# Shaping a nanobody to a fatty acid-binding protein

The binder covers a largely hydrophobic helical face, and the loops beside it, on muscle fatty acid-binding protein from Elateroidea. It is a nanobody of 116 residues that meets this surface with its three CDR loops and part of its framework. All structures and binding effects here are computed, and none is measured.

Target sequence: MALDAFLGKKYKLESSENFDEYLKAIGVNIMLRKVANTASPVVELTKSGDQYTISSVTTFRTIVVSFKDGVEFETDTVDGRKVKSTITVDGTTLHEVQKDASGKEHTIDRLFSENEIKMVLKYDDIVCIRIYKSQ

Starting nanobody: QVQLQESGGGLVQAGGSLRLSCAASGNIDRNTILGWYRQAPGKEREFVAGIFLGRKFYADSVKGRFTISRDNAKNTVYLQMNSLKPEDTAVYYCAAVRISTAEIYWGQGTQVTVSS

Computed backbone of the complex, before any changes:
Amino acid sequence: MALDAFLGKKYKLESSENFDEYLKAIGVNIMLRKVANTASPVVELTKSGDQYTISSVTTFRTIVVSFKDGVEFETDTVDGRKVKSTITVDGTTLHEVQKDASGKEHTIDRLFSENEIKMVLKYDDIVCIRIYKSQ
Amino acid sequence: QVQLQESGGGLVQAGGSLRLSCAASGNIDRNTILGWYRQAPGKEREFVAGIFLGRKFYADSVKGRFTISRDNAKNTVYLQMNSLKPEDTAVYYCAAVRISTAEIYWGQGTQVTVSS
Repeated sequence: MALDAFLGKKYKLESSENFDEYLKAIGVNIMLRKVANTASPVVELTKSGDQYTISSVTTFRTIVVSFKDGVEFETDTVDGRKVKSTITVDGTTLHEVQKDASGKEHTIDRLFSENEIKMVLKYDDIVCIRIYKSQ
Repeated sequence: QVQLQESGGGLVQAGGSLRLSCAASGNIDRNTILGWYRQAPGKEREFVAGIFLGRKFYADSVKGRFTISRDNAKNTVYLQMNSLKPEDTAVYYCAAVRISTAEIYWGQGTQVTVSS
């Protein structure tokens, strides 16, 4: 639908605000945070039938997440912990809620446009903003 | 699945040097970060240095004095500690973090004591 205009486009991380603070707050150990903070992932959204796939590619890791609109699935955090995630499609925005084993929630919103994805990660009072630019 | 064996700790005078070694064995892959933490009496364990794919990371308190290095053929990581201060006195722990699972593995630790 509106989001379909951005399928297959690749976006590379250009800027990151409060990412280390976000990762620390969700419990990522400092050695992993040091590595994660140096990465500049390339993100792509694709769709096959009713299934969306988000890929995030760095020099040392490729993360692939597949989901259906509004259907809960299991995935891993950046530090490999299992979480339950639900991603909903709202126009050109993907709204994601992740719940860990303790029931603690954090959210990830991805606002797509022709030239960029604005990613907003929230946990407690911490707001992390990551801007990806089209390649 | 990962075993870590530290060596090289001891007693040294302030201003001196020590070199710690950590032999890593078991299921180590290219996406495993190796590093060092330390814990002084009555304090929490704190990060000292890490190495991943040739990139080196240091805590601000040791930057310029400590150097981390790795011998990939032996899966051994080293911490060269120069210009040691009494504040560096701690048990030093080798650590390995597997990125894919976020599991952290600890060695048993080696005591470093810096006398004034």

Numbering runs sequentially along each chain rather than following an antibody scheme. Every substitution is in the binder, and each variant is built on, and compared with, the best design so far.

## CDR1 and CDR2 along the helix

Problem: What follows from threonine in place of Leu53 and tryptophan in place of Phe57, both in CDR2?

Solution: Predicted affinity is higher, and both substitutions are carried forward. Leu53 only grazes target Phe60, and threonine has no lasting contact. Phe57 lies against target Lys34 and Val35, while tryptophan keeps Lys34. Its broad ring may suit the lysine's aliphatic stem, but neither substitution can be credited alone.

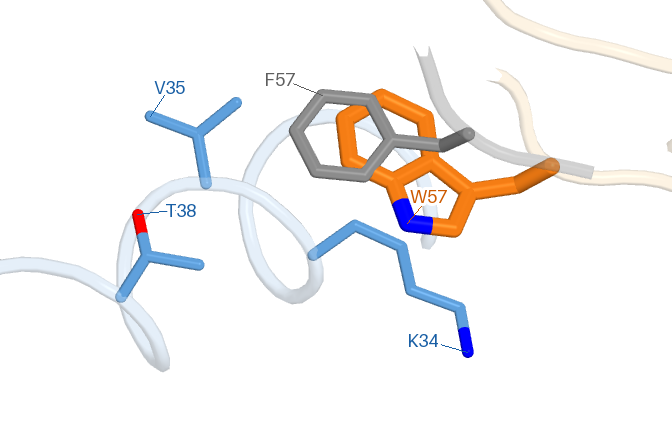
Tryptophan in place of Phe57 near target Lys34, Val35 and Thr38, with the old side chain gray, the new one orange and the target's residues blue. Only one of the repeated predictions is pictured each time, with dashes for its possible hydrogen bonds; the text counts only contacts that most of the models share.

Problem: How does arginine in place of Leu34, in CDR1, fare?

Solution: It is predicted to be neutral, so leucine stays. Either residue merely brushes target Met31, which suggests that this side chain contributes little to the interface.

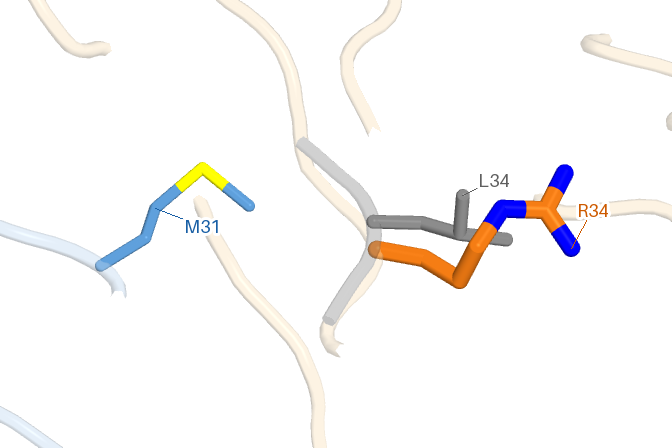
Arginine in place of Leu34, with target Met31.

Problem: What does leucine in place of Phe52 do in CDR2?

Solution: Predicted binding is reduced, and phenylalanine is kept. Leucine still reaches target Val35 and Phe60, but probably fills the space between them less well than a flat aromatic ring. The backbone hydrogen bond from binder Ser100 to target Arg61 also disappears.

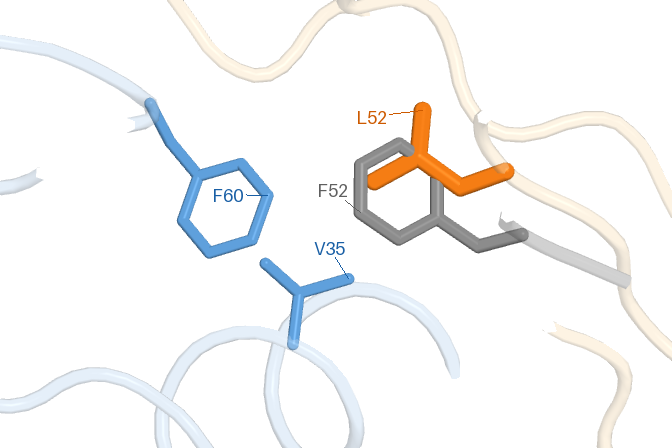
Leucine in place of Phe52, with target Val35 and Phe60.

Problem: What is the effect of leucine in place of Ile33, in CDR1?

Solution: The substitution is computed to be unfavorable and is dropped. Both isomers rest against target Met31 and Val35, so shape may matter more than hydrophobicity. With the branch farther from the backbone, binder Asn31 loses target Phe60, and binder Ile99 loses its backbone hydrogen bond to target Arg61.

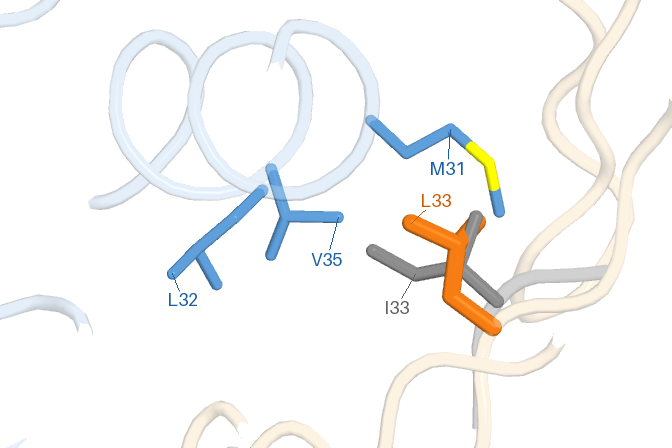
Leucine in place of Ile33, with target Met31, Leu32 and Val35.

## CDR3 and the margins of the site

Problem: How does CDR3 respond to aspartate in place of Ser100?

Solution: Predicted binding is unchanged, and serine remains. A backbone hydrogen bond to target Arg61 gives way to a glancing contact. Although the charges are complementary, no salt bridge appears.

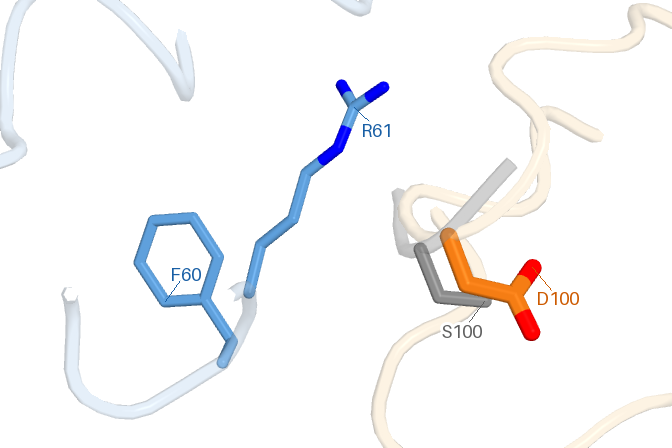
Aspartate in place of Ser100, with target Phe60 and Arg61.

Problem: What comes of serine in place of Arg55, in CDR2?

Solution: This is predicted to be neutral, and arginine is retained. The long side chain leans on target Thr38, whereas serine makes no stable contact. That contact therefore seems dispensable.

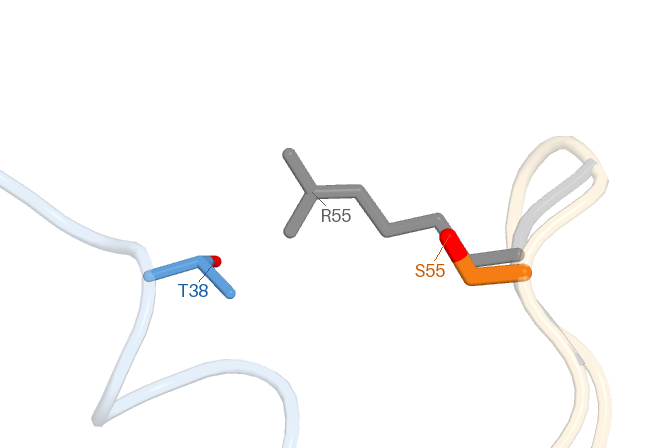
Serine in place of Arg55, with target Thr38.

Problem: What happens with valine in place of Ile33 in CDR1, plus glycine in place of Ser100 and glutamate in place of Ile104 in CDR3?

Solution: Predicted binding is improved, making this variant the best design so far. Valine keeps isoleucine's contacts with target Met31 and Val35. Glycine gives up the hydrogen bond to target Arg61 and sits loosely by Arg61, Asp79 and Gly80. Glutamate turns a faint contact with target Asn29 into a hydrogen bond.

Binder Ala102 also gains a backbone-to-backbone hydrogen bond with target Asp79, perhaps because glycine lets the loop settle differently. The variant does not separate the three contributions.

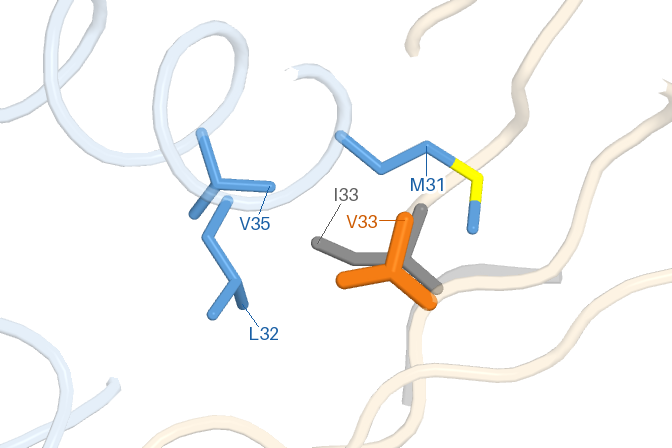
Valine in place of Ile33, with target Met31, Leu32 and Val35.

Problem: What results from tyrosine in place of Phe52 in CDR2 and asparagine in place of Ala102 in CDR3?

Solution: Predicted affinity is much lower, and neither is adopted. Tyrosine keeps target Val35 and Phe60 but brings a hydroxyl to a nonpolar patch. Asparagine touches target Leu32 and Asp79, without alanine's backbone hydrogen bond to Asp79. Either substitution, or both, could be responsible.

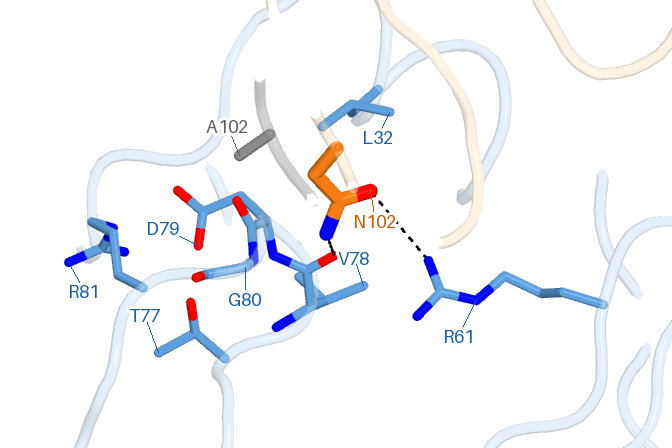
Asparagine in place of Ala102, with nearby target residues including Leu32, Arg61 and Asp79.

## Around the target's Met31

Problem: How does methionine in place of Leu34, in CDR1, compare?

Solution: Predicted binding is about the same, so leucine stays. Like leucine and arginine, methionine only skims target Met31, again suggesting a side chain with little role in recognition.

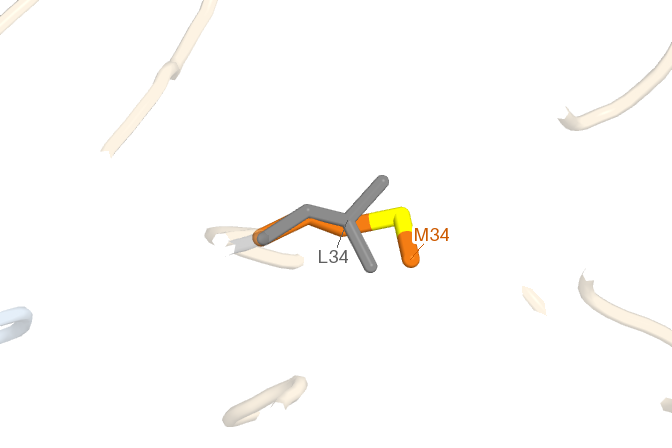
Methionine in place of Leu34, with no target residue near enough to be drawn.

Problem: What does alanine in place of Gly35 do in CDR1?

Solution: It is predicted to be strongly deleterious, and glycine is kept. Alanine presses against target Met31, which glycine scarcely meets, and binder Val33 loses target Val35. Glycine probably leaves room for the methionine, so even a methyl group crowds it.

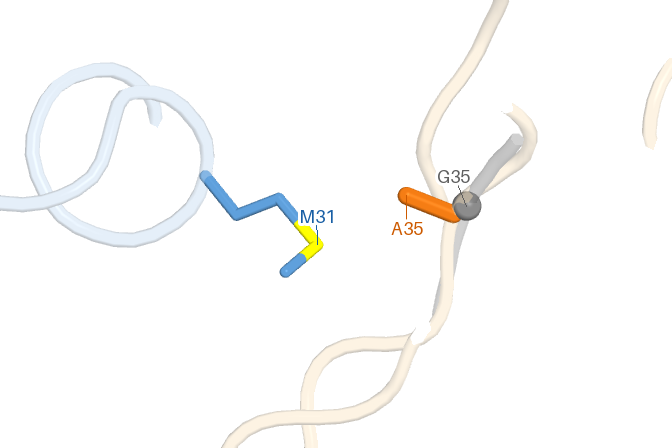
Alanine in place of Gly35, with target Met31.

Problem: What follows from glycine in place of Val97, in CDR3?

Solution: Predicted affinity is essentially unchanged, and valine remains. Valine sits against target Met31 and Leu32, while glycine only brushes Asn29 and Met31. The binder shifts, with its framework Phe47 moving from target Ile30 and Met31 to Lys34. The new arrangement may compensate, so valine is not necessarily idle in the original pose.

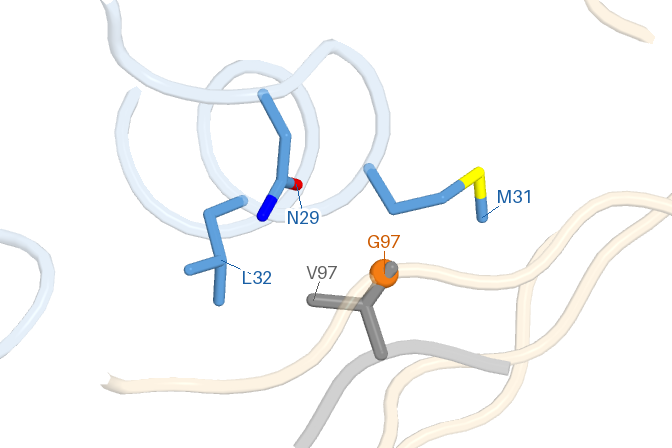
Glycine in place of Val97, with target Asn29, Met31 and Leu32.

Problem: How does a variant fare with lysine in place of Asn31 and threonine in place of Gly35 in CDR1, and proline in place of Phe52 in CDR2?

Solution: It scores far below the best design so far in predicted binding and is set aside. Lysine, like asparagine, hardly reaches target Phe60. Threonine occupies the space beside target Met31, and proline touches target Met31 and Val35 but loses Phe60. Crowding at position 35 and loss of the aromatic ring both fit earlier results, though their shares are unknown.

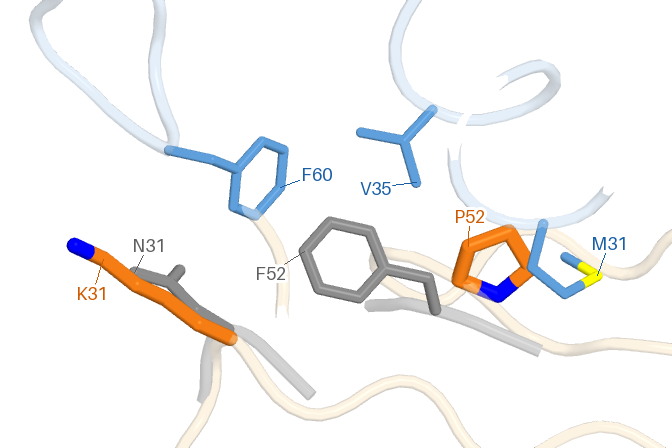
Proline in place of Phe52 and lysine in place of Asn31, with target Met31, Val35 and Phe60.

Problem: What is the effect of methionine in place of Val33, in CDR1?

Solution: Predicted affinity is lower, so valine stays. Contacts with target Met31 and Val35 persist, but binder Ile99 loses target Phe60. Together with the leucine result, this suggests a preference for compact, beta-branched side chains.

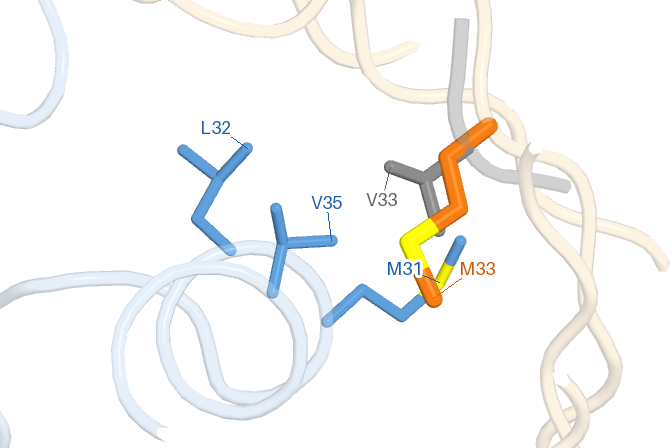
Methionine in place of Val33, with target Met31, Leu32 and Val35.

Problem: What comes of valine in place of Leu34 in CDR1, with aspartate in place of Val97 and valine in place of Ile99 in CDR3?

Solution: The combination is computed to be unfavorable and is not kept. Position 34 stays marginal, and Val99 adds target Val35 to its Phe60 contact. Aspartate keeps target Leu32, loses Met31 and hydrogen-bonds to Asn29, while binder Glu104 and Ala102 lose their hydrogen bonds to target Asn29 and Asp79, respectively. A charge beside hydrophobic residues may be costly, but it is not tested alone.

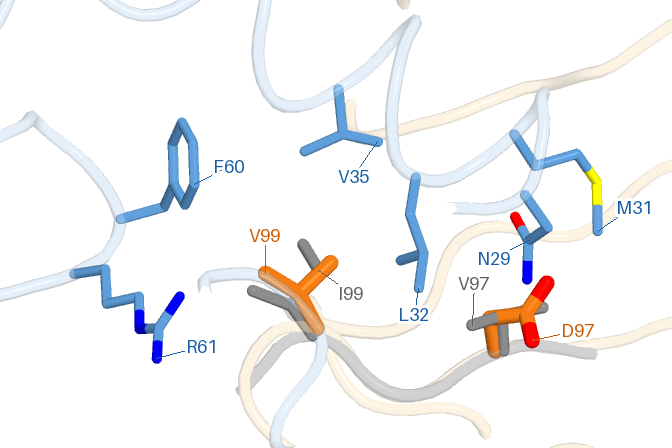
Valine in place of Ile99 and aspartate in place of Val97, with target residues including Asn29, Met31, Leu32 and Phe60.

## The target's loops

Problem: What does tryptophan in place of Asn31 do in CDR1?

Solution: Predicted binding is reduced, and asparagine is retained. The large ring lies against target Phe60, which asparagine only grazes, but binder Ala102 loses its backbone hydrogen bond to target Asp79. Added bulk here may disturb the seating of CDR3.

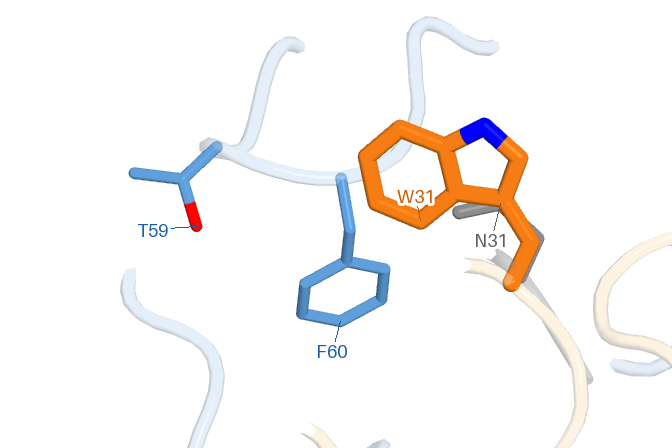
Tryptophan in place of Asn31, with target Thr59 and Phe60.

Problem: What happens with isoleucine in place of Glu104, in CDR3?

Solution: This return to the starting residue is predicted to be beneficial and is carried forward. Close nonpolar contact replaces the hydrogen bond to target Asn29. Binder Gly100 gains a backbone-to-backbone hydrogen bond with target Gly80, while binder Trp57 and Ile99 gain target Thr38 and Val35, respectively.

Glutamate's bond may not repay the cost of stripping water from its charge. The earlier three-substitution gain thus appears to come from Val33, Gly100 or both.

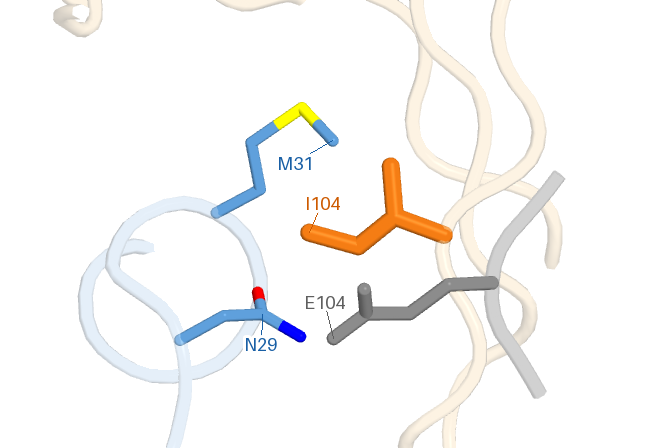
Isoleucine in place of Glu104, with target Asn29 and Met31.

Problem: What results from serine in place of Gly35 in CDR1 and tyrosine in place of Gly100 in CDR3?

Solution: Predicted affinity is far lower, and both glycines stay. Serine pushes against target Met31, which loses its contact with binder Tyr37. Tyr100 rests on target Arg61 and lacks glycine's backbone bond to target Gly80. The result matches the other variants with a side chain at position 35, so tyrosine's own effect is uncertain.

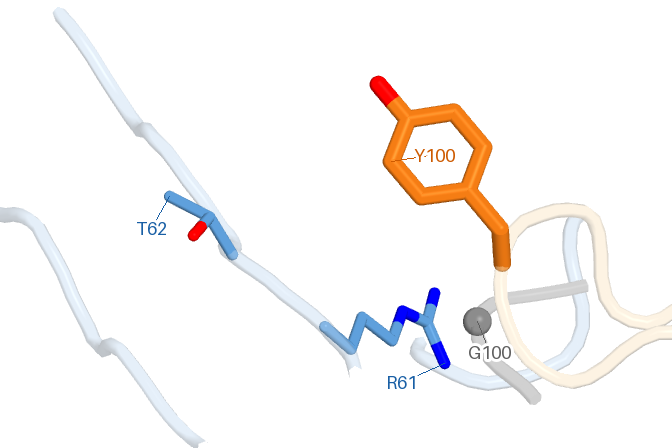
Tyrosine in place of Gly100, with target Arg61 and Thr62 and the old binder laid onto the new pose.

Problem: How does leucine in place of Ala102, in CDR3, fare?

Solution: It is computed to be highly unfavorable, and alanine is kept. Leucine touches target Arg61 and Asp79 but forfeits the backbone hydrogen bond to Asp79, as asparagine does. Binder Ile104 also loses target Asn29. A larger side chain probably holds the two backbones apart.

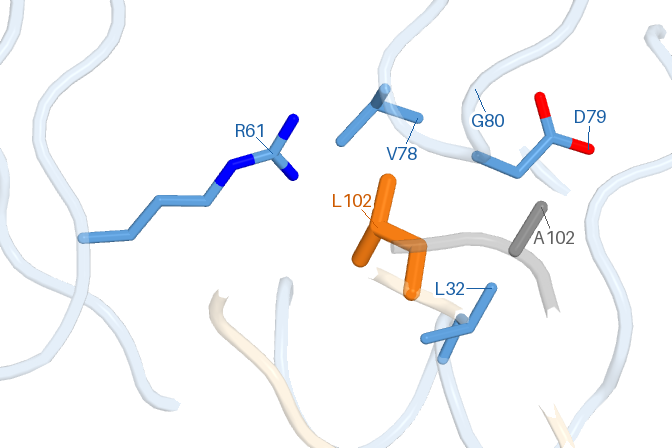
Leucine in place of Ala102, with target residues including Arg61, Asp79 and Gly80 and the old binder laid onto the new pose.

## What this target wants from a binder

The best design overall is the variant that restores Ile104, and it differs from the start by Val33, Thr53, Trp57 and Gly100. Its predicted binding is far better than the starting nanobody's, and its interface is modelled with confidence.

Final nanobody: QVQLQESGGGLVQAGGSLRLSCAASGNIDRNTVLGWYRQAPGKEREFVAGIFTGRKWYADSVKGRFTISRDNAKNTVYLQMNSLKPEDTAVYYCAAVRIGTAEIYWGQGTQVTVSS

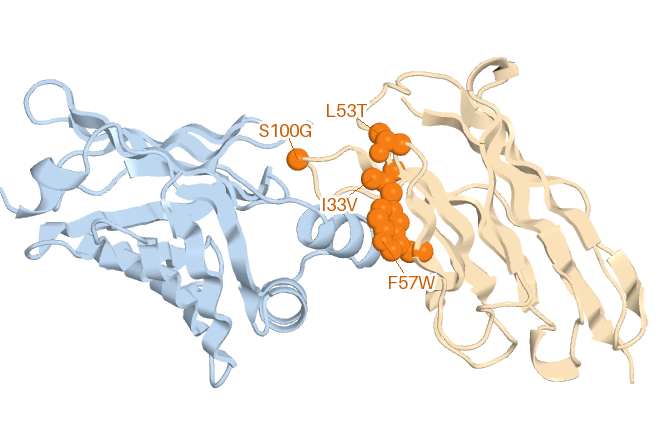
The whole final complex, with the target pale blue, the binder pale orange and the side chains that differ from the start as orange spheres.

The predictions favor a fitted hydrophobic cover for the target's helix. Binder Val33, Tyr37, Phe47 and Val97 surround target Met31, with Gly35 apparently leaving it room. Binder Phe52 and Ile99 span target Val35 and Phe60, and Trp57 lies along target Lys34, Val35 and Thr38. Position 33 appears to need a compact, beta-branched residue, and position 52 does better with phenylalanine than leucine.

At the loops, the predictions favor small residues, with binder Gly100 and Ala102 bonding through their backbones to target Gly80 and Asp79. Beside target Asn29, isoleucine at 104 is preferred to glutamate. Binder positions 34 and 55 tolerate the single substitutions tried.

The predictions argue against any side chain at binder position 35, anything larger than alanine at 102, leucine or methionine at 33, and tryptophan at 31. On this surface, an added contact often comes with lower predicted affinity when it disturbs the surrounding fit.